The target is a bacterial four-helix bundle protein, and the sequence shown may be one domain of it. The binder is a nanobody, a single antibody domain with three binding loops, CDR1, CDR2 and CDR3.

Target sequence: MFRFKKFQVYKDSKEFVKFCENVISKTKINHNKDLTVQIRRAMLSVILNIAEGSGCDTDKEFSRFLEISLRSVYEIVAAFDFAYDINLISELSFKEIENKAEQICKQLNGFRRSLKNKNVQL

Starting nanobody: QVQLVESGGGLVQAGGSLRLSCAASGFIFANILTAWYRQAPGKEREWVAAIFSLRGSKRYADSVKGRFTISRDNAKNTVYLQMNSLKPEDTAVYYCNVATLDPGFDLVEYWGQGTQVTVSA

The two are predicted to dock like this:
């Protein structure tokens, strides 16, 4: 029933957002309420859009939800980039976030391409 | 602690209708979906329908498409299953399931105690 639990991108996205949460809790980001709220909202958006997209009737709709997840990953990176710029995290911490986010983006884009190829073939 | 209370079950003749309710109470960090399952005597539990929390996408098992409708009332924190054109094969205990994420982003599922639906020939 919950086929999204078996997707590698869902599993890896959960590990990514757990990593982000650890960075928030161990750094000065945790004391910036507005930034913390924004990052956590985007973290939930990544996961929840993968899950709901998997429940859609068509691959076209699923691809649309995966696009929203992708944009949420960009939002996370931008927020941590800002956190680095204002000295809430180290360059090393930001680079780890950026590297992990890039892998999630590649998986989301690859998944979206596979869905579009099936639609074109039909 | 999250609690789910199902209601609306009962005895009905074939072709009849029932509406099941699943009322949730307690704190939920992030709700992914609410689903209905059913289990007939001597059979494995099977999925019936689901509604996702973010955009309200709905899914149905093939055996109930066109007859059952799932819906959500966010003000009452309640999910409904409208069951029309009931068949004896629909006889089962119906369970509500809520899939959530906890604050650590782990999947946590909650189950109700079930409500009996009996469809006589």
């Amino acid at each position: 029933m919950f086929r999204f639990k078996k997707f590698q991108v869902y599993k890896d996205s959960k590990e990514f957002v757990k990593f982000c949460e650890n960075v928030i809790s161990k750094t000065k980001i945790n004391h910036n309420k507005d930034l913390t709220v924004q990052i956590r909202r985007a973290m939930l958006s990544v996961i929840l859009n993968i899950a709901e997209g998997s429940g859609c009737d068509t691959d076209k709709e699923f691809s649309r939800f995966l696009e929203i997840s992708l944009r949420s990953v960009y939002e996370i990176v931008a927020a941590f980039d800002f956190a680095y710029d204002i000295n809430l995290i180290s360059e090393l911490s930001f680079k780890e976030i950026e590297n992990k986010a890039e892998q999630i983006c590649k998986q989301l884009n690859g998944f979206r391409r596979s869905l579009k190829n099936k639609n074109v073939q039909l | 602690q999250v609690q789910l209370v199902e209601s609306g079950g009962g005895l009905v003749q074939a072709g009849g209708s029932l509406r099941l309710s699943c009322a949730a109470s307690g704190f939920i960090f992030a709700n992914i979906l609410t689903a209905w399952y059913r289990q007939a005597p001597g059979k494995e539990r099977e999925w019936v329908a689901a509604i996702f929390s973010l955009r309200g996408s709905k899914r149905y098992a093939d055996s109930v498409k066109g007859r059952f409708t799932i819906s959500r009332d966010n003000a009452k924190n309640t999910v409904y299953l409208q069951m029309n054109s009931l068949k004896p094969e629909d006889t089962a205990v119906y369970y509500c399931n809520v899939a959530t994420l906890d604050p650590g982003f782990d999947l946590v599922e909650y189950w109700g105690q079930g409500t009996q639906v009996t469809v006589s020939a």

Residues are numbered sequentially along each chain, not by an antibody scheme. All structures and binding outcomes here are computed predictions, not laboratory measurements.

The site spans helices and neighboring loops of the target. It offers hydrophobic side chains, including F2, F4, L44, I47 and L48, among charged ones such as K5, K14, K18, E21 and E52. In the starting model, CDR1 lies against target F2, F4, L44 and L48, CDR2 gathers around target E52, and CDR3 reaches from target F2 and K5 across to K18 and M43. Each variant is built on the best design so far and compared with it, and every change is to the nanobody.

## Variant 1: S53T, R55G and S57Y

What happens when CDR2 takes S53T, R55G and S57Y together?

Result: The combination is predicted to weaken binding and is dropped. Binder Y57 reaches target G55, C56, D57 and E61, hydrogen bonding to the last two, but gives up serine's side-chain hydrogen bond to target E52. Glycine at binder position 55 keeps the backbone bond to E52 while losing arginine's packing against target E52 and F65. Binder position 53 stays peripheral. The losses may outweigh the gains, though no single change can be blamed.

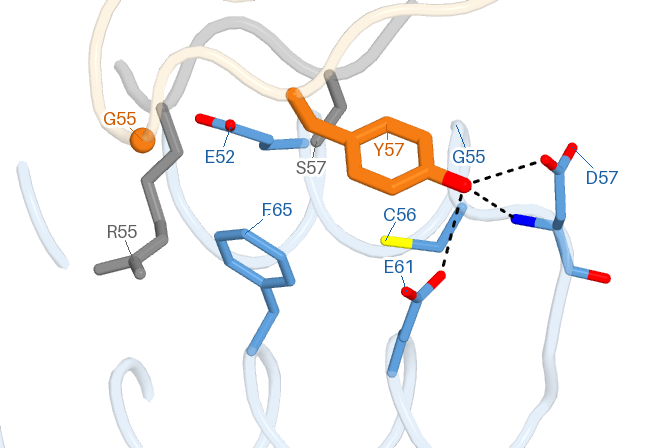
S57Y and R55G near target E52, D57, E61 and F65, with old side chains in gray, new ones in orange and target residues in blue. Each close-up shows one of several predicted models, with close polar atoms joined by dashes; the text counts only contacts that most of the models share.

## Variant 2: S57W

How does S57W, a large aromatic in place of serine, fare on its own?

Result: It is computed to be unfavorable, so serine stays. Tryptophan keeps the backbone hydrogen bond to target E52, touches target C56 and bonds to the backbone of target G55. The hydroxyl bond to E52 disappears, however, which suggests that it is worth more than the added surface.

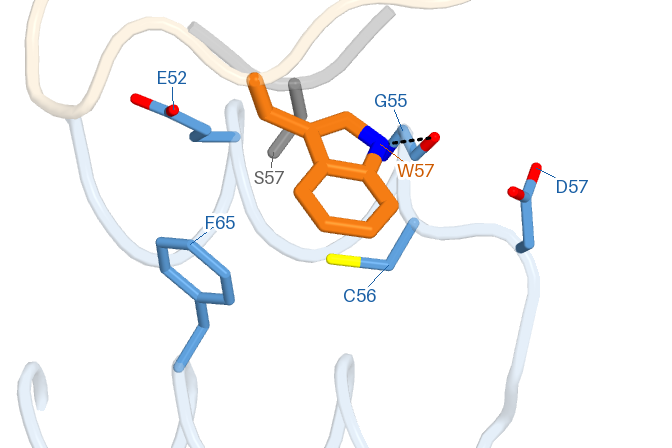
S57W beside target E52, G55 and C56.

## Variant 3: L33A

What does trimming a CDR1 leucine to alanine, L33A, do?

Result: The change is predicted to strengthen binding and is carried forward. Leucine touches target F2 and F4, whereas alanine touches only F2. A lost contact does not explain a gain by itself. One possibility is that the small methyl group lets the surrounding surfaces settle together more comfortably.

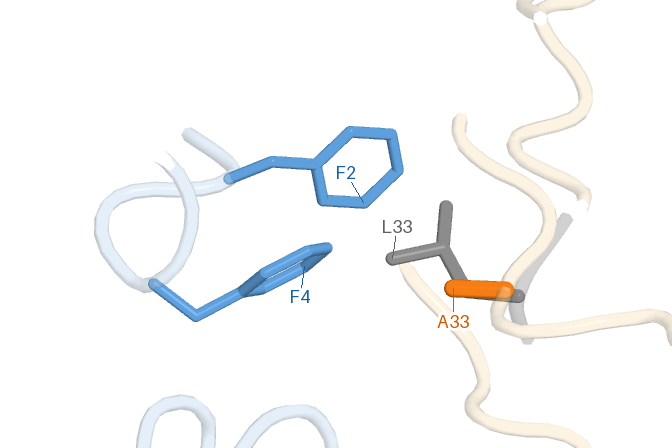
L33A beside target F2 and F4.

## Variant 4: S57R

How does a positive charge, introduced by S57R, suit the acidic surface facing CDR2?

Result: Binding is predicted to weaken, and the change is set aside. Arginine forms a salt bridge with target D57 and touches target C56, while binder Y37 gains a hydrogen bond to the backbone of target M1. Like tyrosine and tryptophan, though, arginine loses the side-chain bond to target E52. Pairing opposite charges nearby apparently does not make up for it.

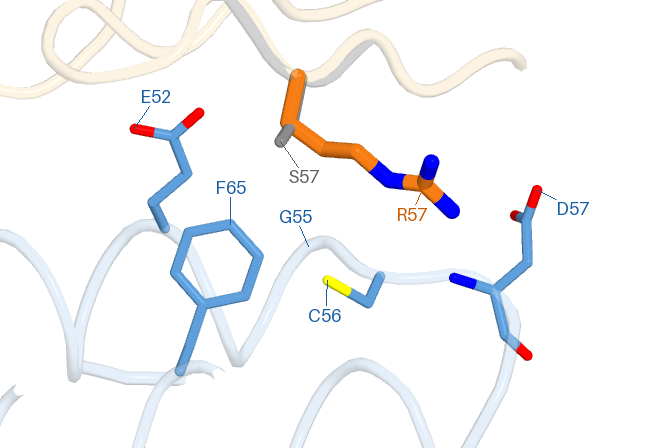
S57R beside target E52, C56 and D57.

## Variant 5: N31T

What follows from N31T, an exchange of polar residues in CDR1?

Result: The change is computed to be about neutral, and asparagine is retained. Both side chains only graze target L48, so there is probably little interaction here to gain or lose.

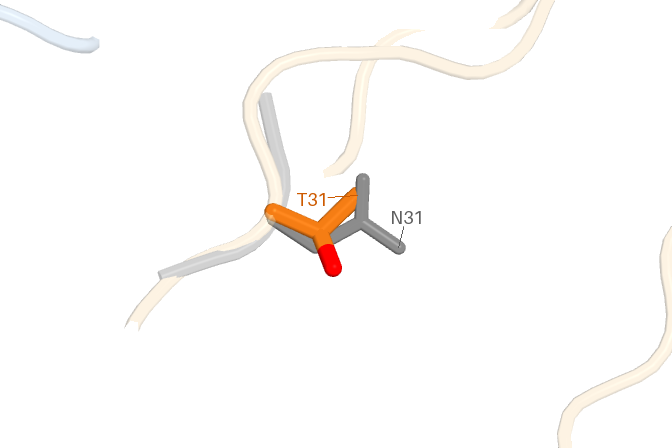
N31T, with no target residue close enough to be drawn.

## Variant 6: I32L, L54F and G104P

What if I32L, L54F and G104P alter all three loops at once?

Result: The set is computed to be strongly unfavorable and is discarded. Beforehand, binder I32 rests against target F4 and L48, binder L54 meets target L48 and N49 and makes a backbone bond to E52, and binder G104 skims target K18. Afterward, the nanobody cannot be placed reliably, so there are no new contacts to interpret. Altered hydrophobic shapes or a loop stiffened by proline could be responsible, but their effects cannot be separated.

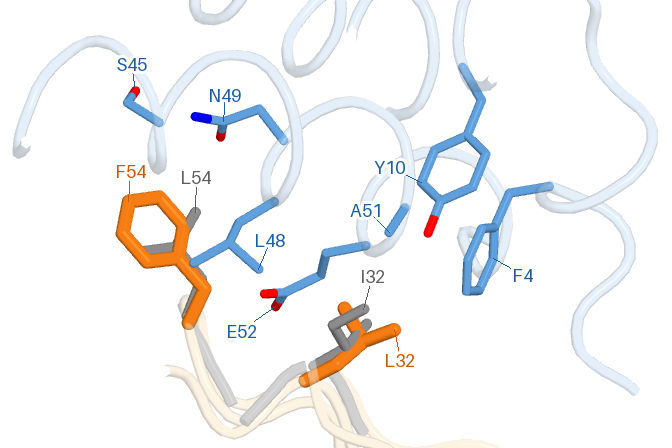
L54F and I32L with target F4, L48, N49 and E52.

## Variant 7: S53H

How does the interface respond to S53H, which puts an imidazole ring in CDR2?

Result: Predicted binding is essentially unchanged, so the best design so far stands. Histidine, like serine, makes only glancing contact with target E52. Binder Y37 gains a hydrogen bond to the backbone of target M1, without evident benefit. A residue can belong to a closely engaged loop and still seem to contribute little through its side chain.

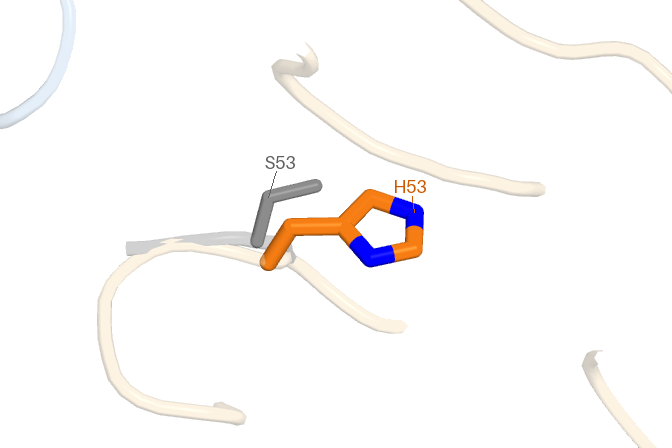
S53H, with no target residue near enough to appear.

## Variant 8: E109S

What is the effect of removing a CDR3 charge through E109S?

Result: The change is predicted to weaken binding and is not kept. Binder E109 forms a salt bridge with target K5, while the short, neutral serine finds no lasting partner on the target. The missing charge pair is the likely cost.

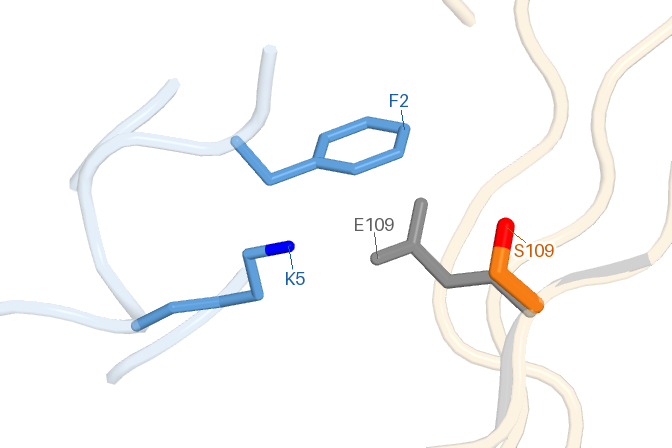
E109S near target F2 and K5.

## Variant 9: A33I

How does A33I, which places a branched hydrophobic side chain in CDR1, compare with alanine?

Result: It is predicted to weaken binding greatly, and alanine remains. Both residues touch target F2, so the contacts alone do not explain the drop. Since alanine also outperforms leucine, a reasonable inference is that space is tight, and isoleucine's branch close to the backbone may be hard to accommodate.

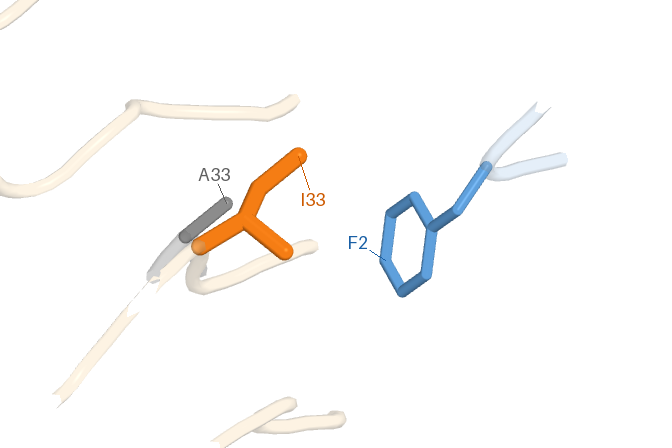
A33I beside target F2.

## Variant 10: E109D

What happens when E109D keeps the negative charge on a shorter side chain?

Result: The change is computed to be unfavorable, so glutamate stays. Aspartate still forms the salt bridge with target K5, but binder framework residue W47 loses its contact with target M1. Reaching the lysine with a shorter arm may shift the nanobody, which would make length matter as well as charge.

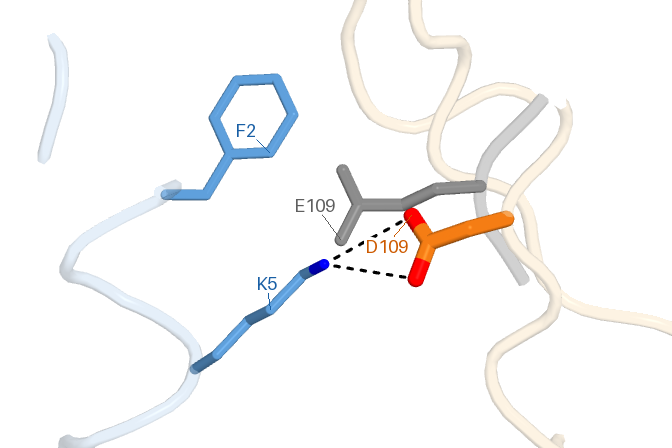
E109D near target F2 and K5.

## Variant 11: A99E, G104S and V108L

How do A99E, G104S and V108L act together in CDR3?

Result: They are computed to be highly unfavorable, and none is kept. Binder E99 still touches target F2 and adds a salt bridge to target K5, but binder E109 loses its own bridge to that lysine, and binder F105 loses contact with target E21. Binder position 104 remains marginal, and 108 has no stable contact either way. The new glutamate may compete for a partner already in use, although this variant does not isolate it.

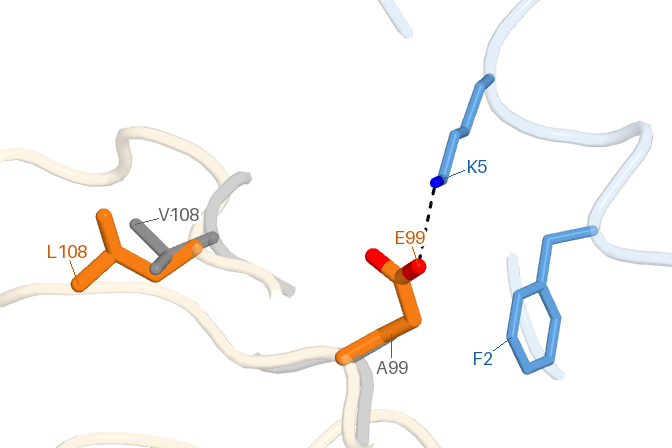
A99E and V108L with target F2 and K5.

## Variant 12: F52V

What comes of exchanging a CDR2 aromatic ring for a smaller hydrophobic group through F52V?

Result: Binding is predicted to weaken sharply, and phenylalanine is retained. Its ring lies across target A51, E52 and G55, of which valine reaches only E52. New contacts from binder S57 to target G55 and from binder R59 to target R3 do not compensate. The broad, flat ring seems to fill a space that valine cannot.

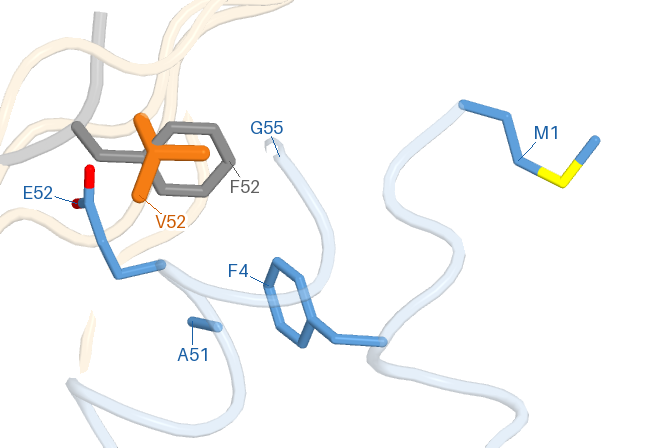
F52V among target F4, A51, E52 and G55.

## Variant 13: G56N

What does G56N do by giving a CDR2 glycine a side chain?

Result: The computed effect is roughly neutral, and glycine stays. The backbone hydrogen bond to target E52 survives, although binder W47 loses touch with target M1. Because this position binds through its main chain, it may accept another residue that preserves the loop's shape.

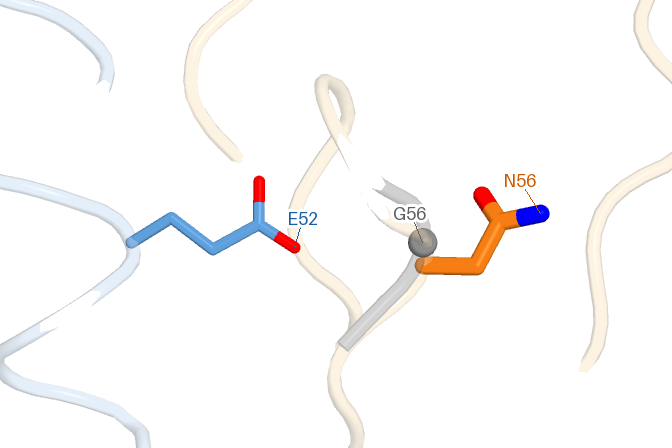
G56N beside target E52.

## Variant 14: E109H

How does histidine serve in place of the CDR3 glutamate, in E109H?

Result: This change is computed to be unfavorable and is left behind. Histidine leans against target F2 instead of pairing with target K5, and binder F29 picks up contact with target L44. Taken with serine and aspartate, this suggests that the position needs both glutamate's charge and its reach.

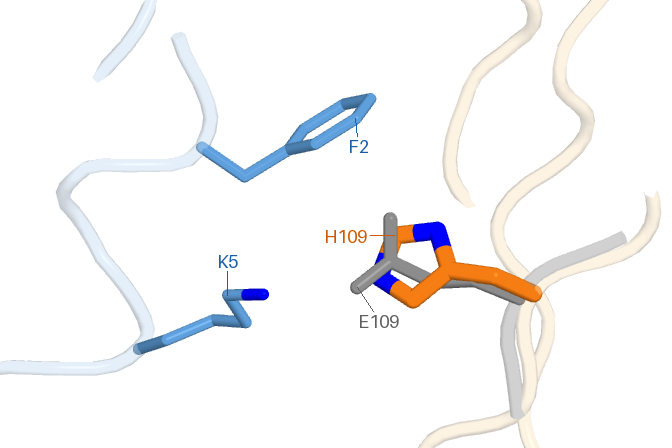
E109H near target F2 and K5.

## Variant 15: L101W

What happens when L101W enlarges a hydrophobic residue in CDR3?

Result: The change is predicted to weaken binding severely, so leucine remains. Leucine sits against target I47, whereas the tryptophan variant has no dependable modelled position on the target. The indole may be too bulky for this spot, but there are no trustworthy new contacts to confirm that.

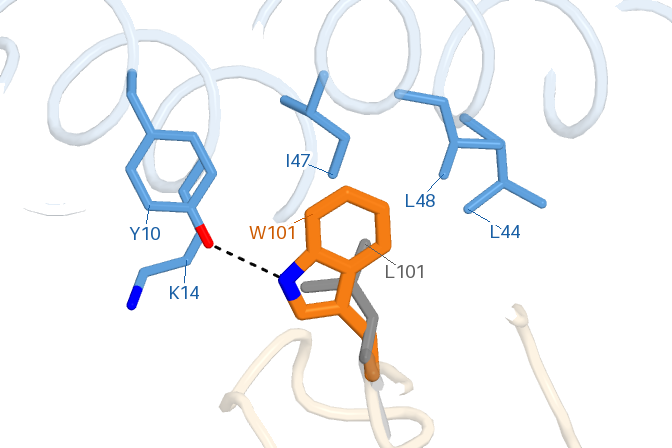
L101W with target Y10, L44, I47 and L48.

## Variant 16: S57T

What does S57T do by adding a methyl group to the CDR2 serine?

Result: It is computed to be favorable and joins L33A in the best design so far. Threonine keeps both the backbone and side-chain hydrogen bonds to target E52 and adds contact with target C56. Tyrosine, tryptophan and arginine also reach C56, but each sacrifices the side-chain bond. Threonine's advantage probably lies in adding packing while leaving a hydroxyl where E52 can use it.

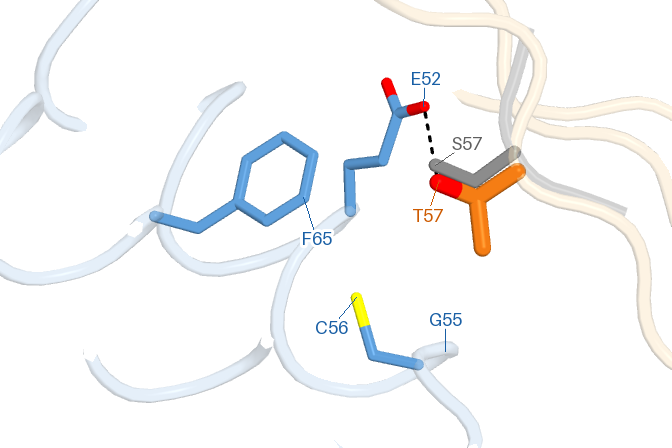
S57T beside target E52, G55 and C56.

## Variant 17: K58T, F105W and L107D

How does K58T in CDR2 combine with F105W and L107D in CDR3?

Result: Together they are predicted to strengthen binding, and all three are carried forward. Binder W105 keeps phenylalanine's contacts with target V17, K18, E21, M43 and L44, and its indole can donate the new hydrogen bond to E21. Binder D107 stays against target K5, as leucine does, while adding a hydrogen bond to target Y10 and a salt bridge with target K14.

Binder position 58 only brushes target G55 before and after. Elsewhere, binder R59 gains a bond to the backbone of target C56, and binder E109 settles against target K5. Adding polar partners while preserving packing is a plausible source of the gain, but the credit belongs to the set.

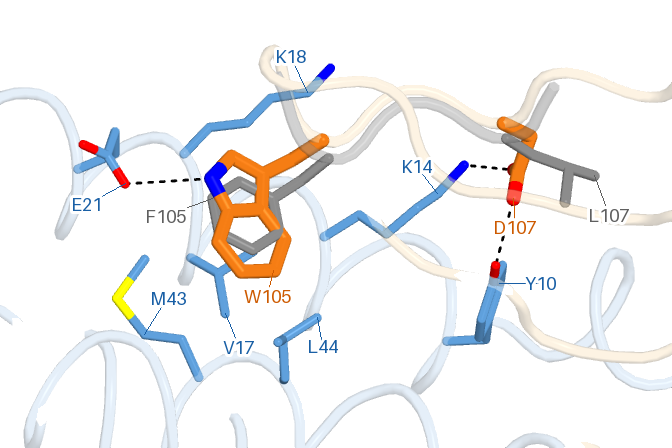
F105W and L107D among target Y10, K14, K18, E21 and M43.

## Variant 18: F52Y

What follows when F52Y adds a hydroxyl to the CDR2 ring?

Result: The change is computed to be strongly unfavorable, and phenylalanine stays. In the best design so far, that ring nestles among target F2, F4, A51, E52 and G55, while tyrosine keeps only the E52 contact. A snug, largely nonpolar pocket may have no room or partner for a hydroxyl. Together with valine, this points to a close requirement for shape.

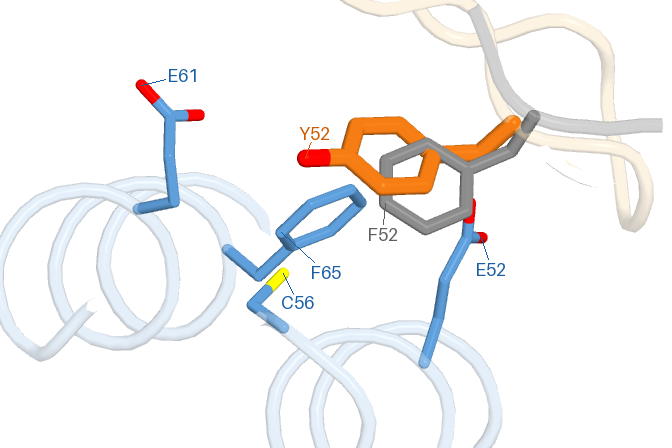
F52Y, with the old binder laid onto the new pose, near target E52, C56, E61 and F65.

## The final design

The best design overall comes from variant 17 and carries L33A, S57T, K58T, F105W and L107D. It is computed to be far more favorable than the start, and its interface is predicted with confidence.

Final nanobody: QVQLVESGGGLVQAGGSLRLSCAASGFIFANIATAWYRQAPGKEREWVAAIFSLRGTTRYADSVKGRFTISRDNAKNTVYLQMNSLKPEDTAVYYCNVATLDPGWDDVEYWGQGTQVTVSA

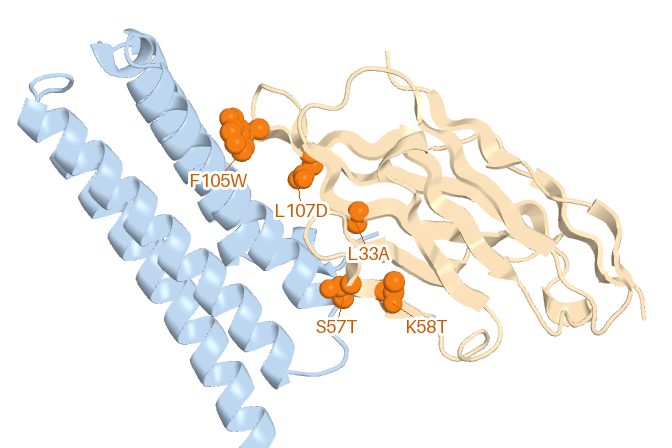
The whole final complex, with the target in pale blue, the binder in pale orange and side chains that differ from the start as orange spheres.

## What this target wants from a binder

Around target E52, the predictions favor a CDR2 that hydrogen bonds through the backbone of binder positions 54 to 57, with a small hydroxyl side chain at 57, preferably threonine. On the hydrophobic surface they favor a close fit: phenylalanine at binder 52, alanine at binder 33 against target F2, and leucine over tryptophan at binder 101 against target I47.

In CDR3, the favored design lays binder W105 across the helices with a hydrogen bond to target E21. Its acidic residues each have their own lysine: binder D106 pairs with target K18, binder D107 with target K14, and binder E109 with target K5. W105 and D107 are supported only as part of a combined change.

The predictions argue against bulk at binder positions 33, 57 and 101, against valine or tyrosine at 52, and against shortening or neutralizing E109. The changes tried at binder 31, 53 and 56 make little difference. Throughout, new contacts tend to be favored when the existing hydrogen bonds, salt bridges and close packing at the heart of the interface survive alongside them.